# A minibinder for a gamma-glutamylcyclotransferase AIG2-like protein

Carboxylates are costly to take out of water, whereas aromatic and aliphatic groups are readily buried. This site on a bacterial gamma-glutamylcyclotransferase AIG2-like domain-containing protein presented both side by side, spread over loops and helices, and an 82-residue minibinder had to accommodate the mixture.

Target sequence: MQHYLFVYGTLRQNANHPMHQLLAEHSCFGAMARYQARLYQVDYYPGAVPSNNSADQVVGELYQLIQPELLLPALDNYEECSPQFAQPHEYRREQQSVMLENGNSVVAWVYVYNRSTKGLTLIQSGDFLADKIAQ

Starting binder: MSEEERRRERERRLLAIARRHGVEDPDEVVREALARRRSLDPSRSISSKDLYAVIAALEKRGEPIVLTEEERRFLIAIAKNN

At the outset, a binder loop faced the target's acidic D43 and E80, helix 3 lay against target Y44, Y45 and Y78, and helix 4 crossed the target's P18 to L22 stretch. All structures and binding effects described here were computed, not measured. Each design was made from the running best, initially the starting binder.

## R37I + I76V

Binder loop residue R37 had formed salt bridges with target D43 and E80 and a hydrogen bond to Y45, while I76 in helix 4 had rested on target P18, Q21 and L22. The design scored far below the starting binder and was dropped. It could not be placed reliably on the target. Lost charge pairing was a plausible cause, although the smaller valine may have contributed.

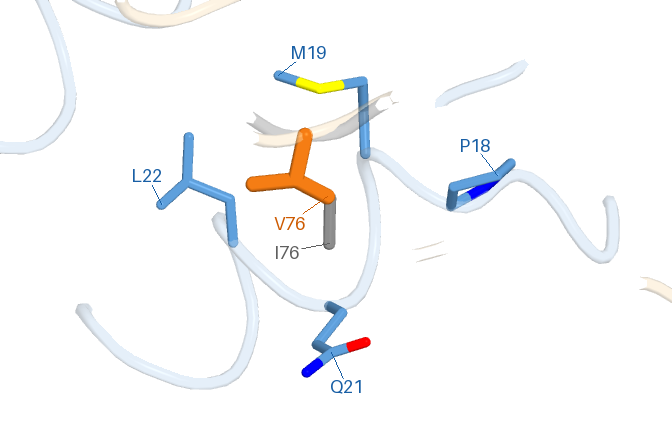
I76V, with the old side chain in gray, the new one in orange and target P18, M19, Q21 and L22 in blue. Throughout, dashed lines are the polar contacts of just the one model drawn; some don't hold up in repeat predictions, and the text doesn't count them.

## A57E

A57, in binder helix 3, had no lasting contact with the target. Computed binding stayed about level, and alanine was retained. The glutamate also found no partner, which probably explained the indifference.

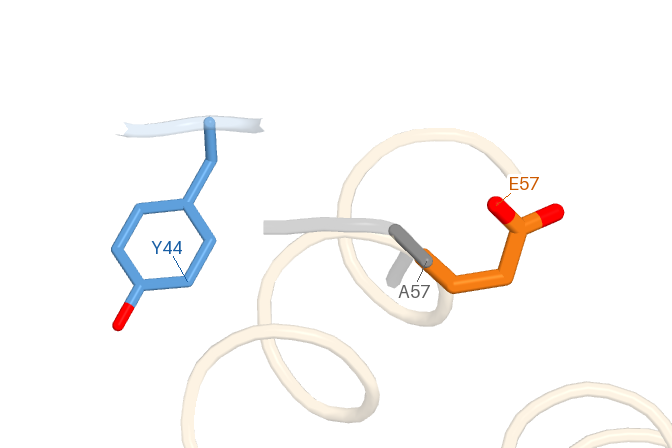
A57E, shown with target Y44.

## K60R

Further along helix 3, K60 likewise lacked a regular target partner. The design came out ahead in the prediction and became the running best. Arginine made no persistent contact either, so the contacts left the gain unexplained.

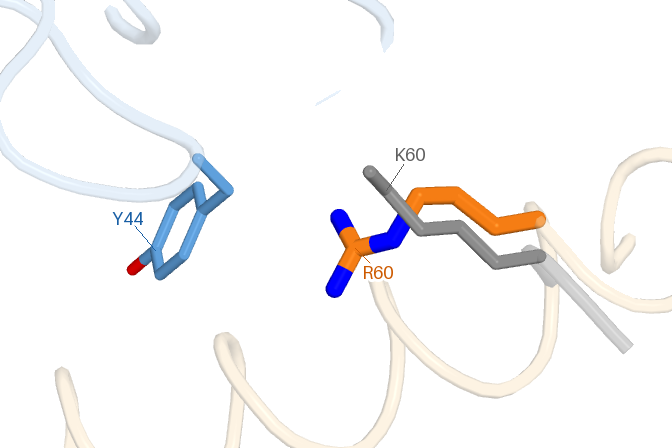
K60R, shown with target Y44.

## S48V

S48 in binder helix 3 had only grazed target Y78. The modelled interface improved, and the change was kept. Valine packed against the tyrosine, suggesting that a branched hydrocarbon suited the ring better than a small hydroxyl group. Several helix 4 contacts also shifted, with binder I76 trading target M19 for L22.

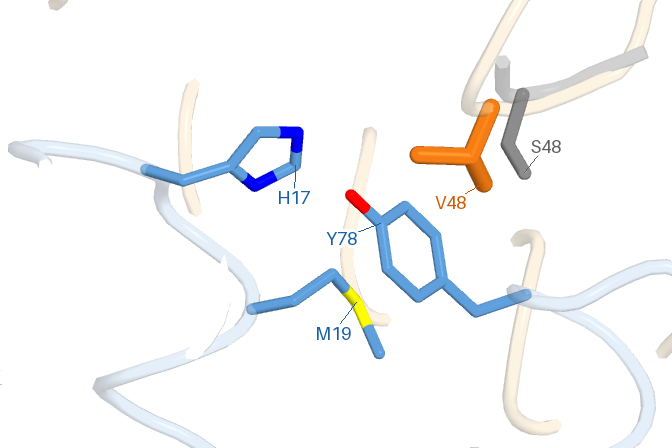
S48V beside target H17, M19 and Y78.

## V48N + R73H

Binder V48 had lain against target Y78, and R73 in helix 4 had paired with target E25. Computed binding went down sharply, and neither change was kept. Asparagine still reached Y78, but histidine lost the salt bridge, and the hydrogen bond from binder E69 to target Q21 disappeared. Either a polar amide against the ring or the missing charge could have been responsible.

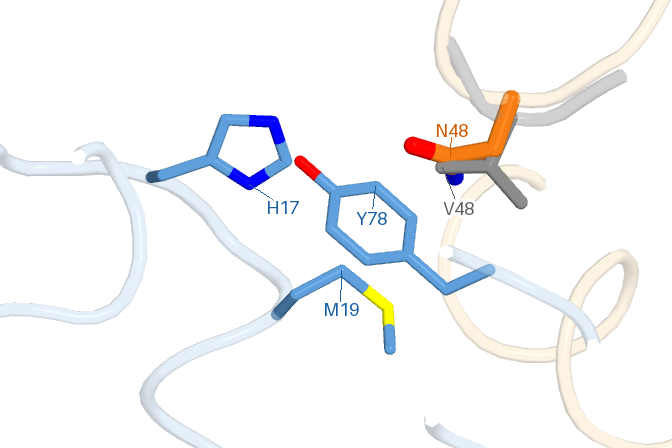
V48N beside target H17, M19 and Y78.

## A56V + N82P

A56 in helix 3 had touched target Y44. At the binder's C-terminus, N82 had leaned on target N77 and made a backbone hydrogen bond to Q84. This design scored above the running best and replaced it. Valine stayed on Y44, proline packed against N77 and Q84, and binder K49 gained a backbone hydrogen bond to Y44. Added nonpolar surface may have helped at either position.

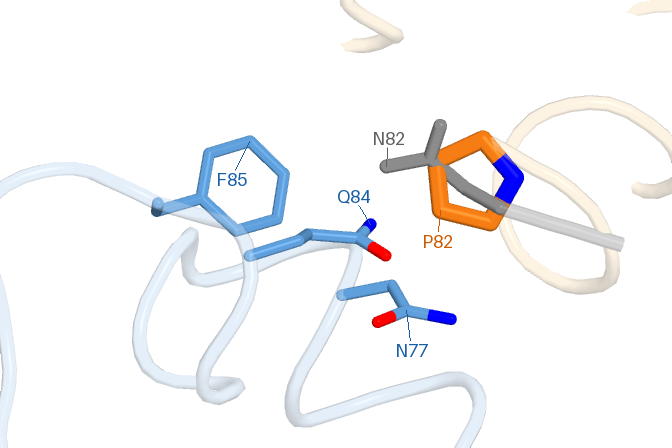
N82P with target N77, Q84 and F85.

## K49Y + P82N

K49 in binder helix 3 had lain along target Y45, Y78 and E79, pairing with the last and bonding through its backbone to Y44. Binder P82 had contacted target N77 and Q84. The design came out far behind in the prediction and was discarded. No dependable bound arrangement emerged. Tyrosine could not reproduce lysine's slender chain and charged tip, a likely liability, though its effect was not separated from that of losing proline.

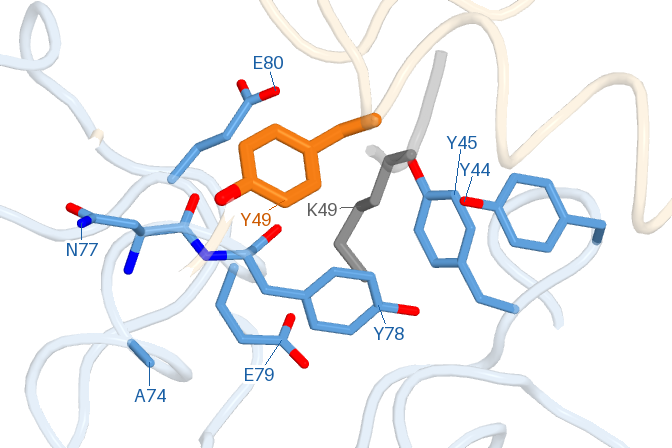
K49Y among target Y44, Y45, Y78, E79 and neighbouring residues.

## L67Y

Binder loop residue L67 had just brushed target P18. With tyrosine, the modelled interface deteriorated greatly, so leucine stayed. The ring did pack on P18, but binder R37 lost its salt bridge to target D43, K49 its packing on target E79, and E69 its hydrogen bond to target Q21. The extra bulk may have nudged the whole binder out of position.

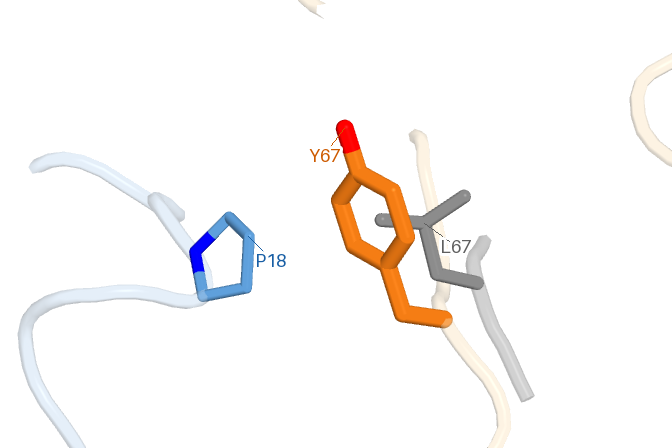
L67Y next to target P18.

## V48S + K80A + P82N

Binder V48 had packed against target Y78, and P82 against target N77 and Q84. K80 in helix 4 had skimmed target L22, A74 and N77. Computed binding went down, and the running best stood. Alanine contacted A74 and N77, and asparagine made hydrogen bonds with N77 and Q84, but serine scarcely reached Y78. Since S48V alone had helped, its reversal probably accounted for some of the loss.

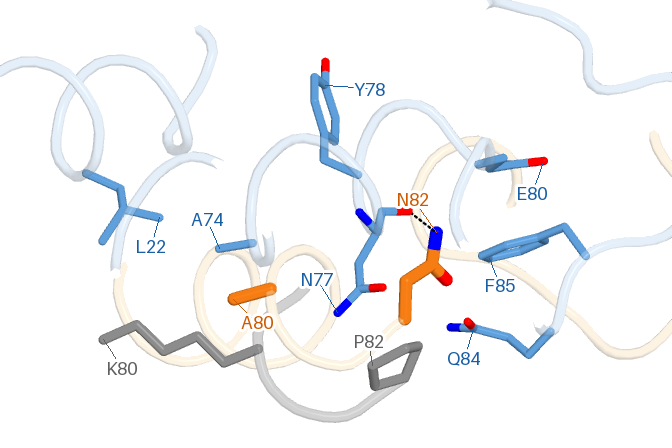
P82N and K80A with target residues including A74, N77, Q84 and F85.

## R38P

R38, in a binder loop, had made no consistent target contact. The design scored about level with the running best and was not adopted. Proline also stayed clear of the target. Elsewhere, binder P82 gained target F85 while binder R44 lost its salt bridge to target E80, shifts that may have offset each other.

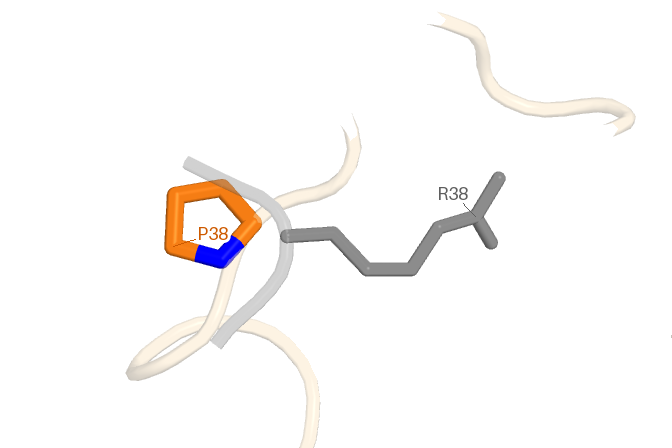
R38P, with no target residue near enough to be drawn.

## R37H + K49R + I76A

Binder R37 had engaged target D43 and Y45, K49 had paired with target E79 amid the tyrosines, and I76 had covered target P18, Q21 and L22. The combination scored far below the running best and was set aside. The new arginine reached both E79 and E90 of the target, but histidine kept only glancing contacts and alanine had no stable ones. Losses at those two positions apparently outweighed anything arginine offered.

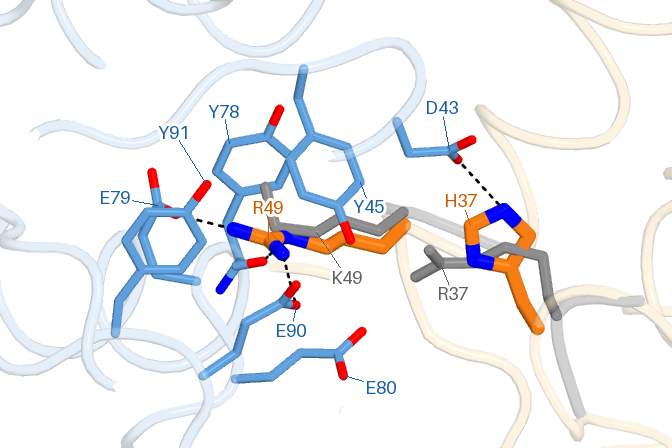
K49R and R37H with target residues including D43, Y45, E79 and E90.

## V56G

Binder V56 had rested on target Y44. Computed binding went down steeply, and valine was retained. Glycine lost that contact, and binder E69 again parted from target Q21. Removing the side chain probably uncovered the ring, and glycine's flexibility may also have weakened helix 3.

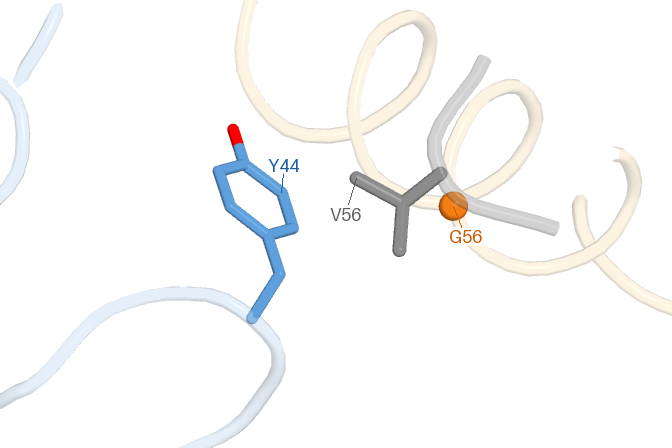
V56G beside target Y44.

## R36L + V48A

R36 in binder helix 2 had no regular target contact, whereas V48 had packed against target Y78. The pair came out behind in the prediction and was not kept. Leucine found no partner, and alanine still touched Y78. Thinner coverage of the ring was a reasonable explanation, though an indirect effect of R36L remained possible.

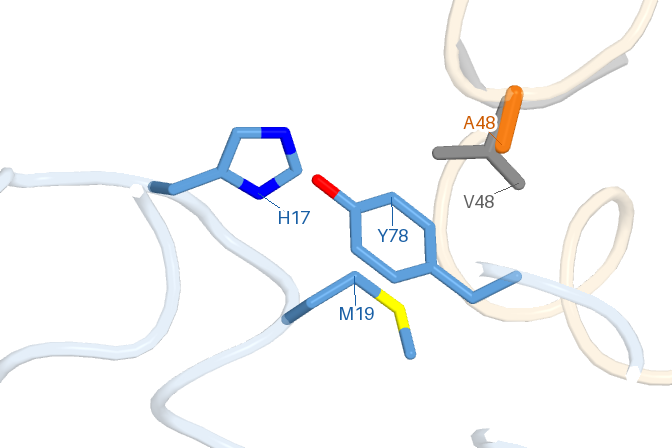
V48A with target H17, M19 and Y78.

## L15A + R38P + L75F

Neither L15 in binder helix 1 nor R38 had steadily touched the target, while L75 in helix 4 had sat on target P18. The modelled interface improved, and all three changes were carried forward. Of the new residues, only phenylalanine met the target, again at P18. Binder L67 now packed there too as I76 withdrew from it, and binder Y52 gained a hydrogen bond to the target's N16 backbone. Aromatic rings often pair well with proline, but the contribution of L75F was not isolated.

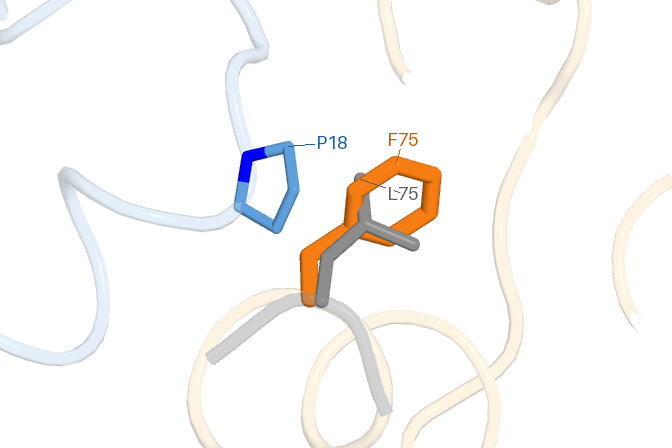
L75F next to target P18.

## Y52F

Y52 in binder helix 3 had bonded to the target's N16 backbone and nestled against H17, P18 and Y44. Computed binding was essentially unchanged, and tyrosine stayed. Phenylalanine preserved the packing without the hydrogen bond, implying that the hydroxyl added little.

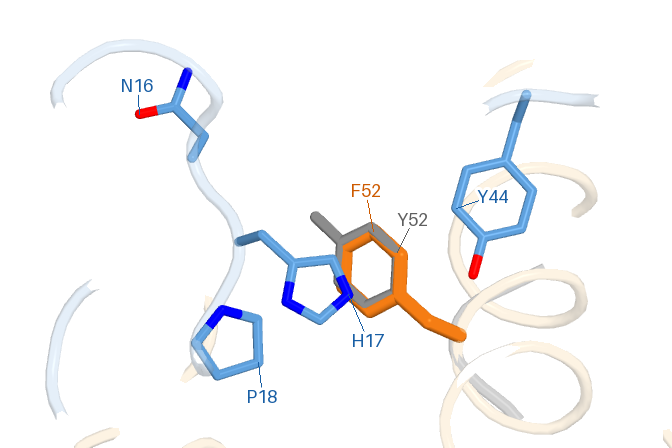
Y52F among target N16, H17, P18 and Y44.

## S47T + Y52M + K80E

Binder loop residue S47 had hydrogen-bonded to target E80, Y52 had contacted target N16, H17, P18 and Y44, and K80 had lightly touched target L22, A74 and N77. The prediction was roughly a tie, leaving the running best in place. Threonine kept the hydrogen bond and added packing, methionine retained all of tyrosine's partners except N16, and the new glutamate remained peripheral. The main interactions seemed to tolerate these substitutes.

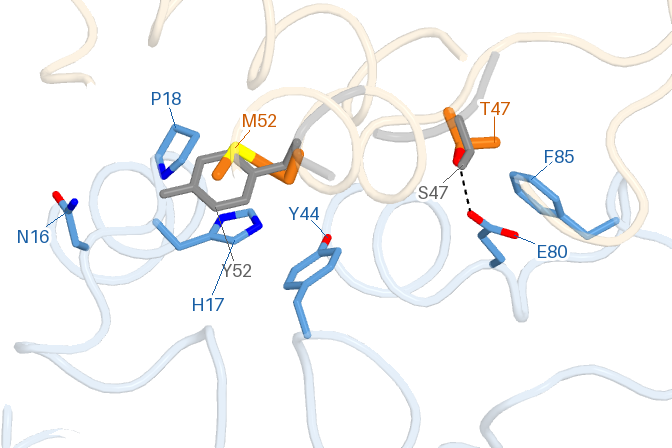
Y52M and S47T with target residues including H17, P18, Y44 and E80.

## What the predictions favored

The best design overall came from L15A + R38P + L75F, added to the earlier K60R, S48V and A56V + N82P. It scored far above the starting binder, with a confidently predicted interface.

Final binder: MSEEERRRERERRLAAIARRHGVEDPDEVVREALARRPSLDPSRSISVKDLYAVIVALERRGEPIVLTEEERRFFIAIAKNP

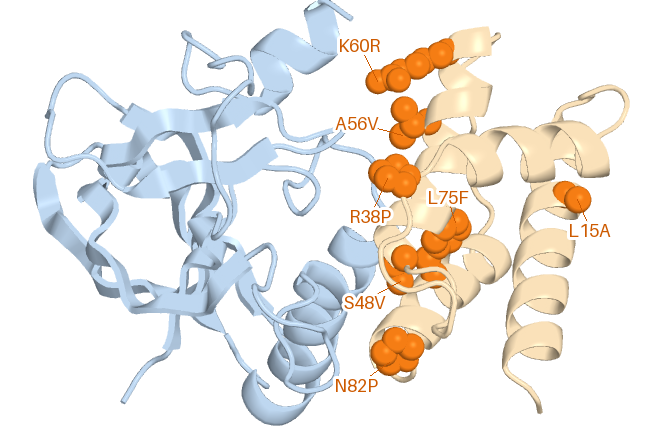
The final complex, with the target in pale blue, the binder in pale orange and side chains that differ from the start as orange spheres.

The predictions favored nonpolar cover for the target's rings: valine at binder position 48 against Y78, valine at 56 against Y44, and a large hydrophobic residue at 75 against P18. Binder position 52 accepted tyrosine, phenylalanine or, alongside other changes, methionine. Binder I76 covered target Q21 and L22, and P82 met target N77 and F85. Around this packing, the best design kept positive charges facing the target's acids, with R37 at D43, K49 at E79 and R73 at E25.

The clearest things to avoid were glycine at binder position 56 and tyrosine at 67. Combinations that removed those salt bridges, shortened I76, or made position 48 smaller or polar also fared worse. Additional contacts did little for predicted binding when established ones were lost along the way.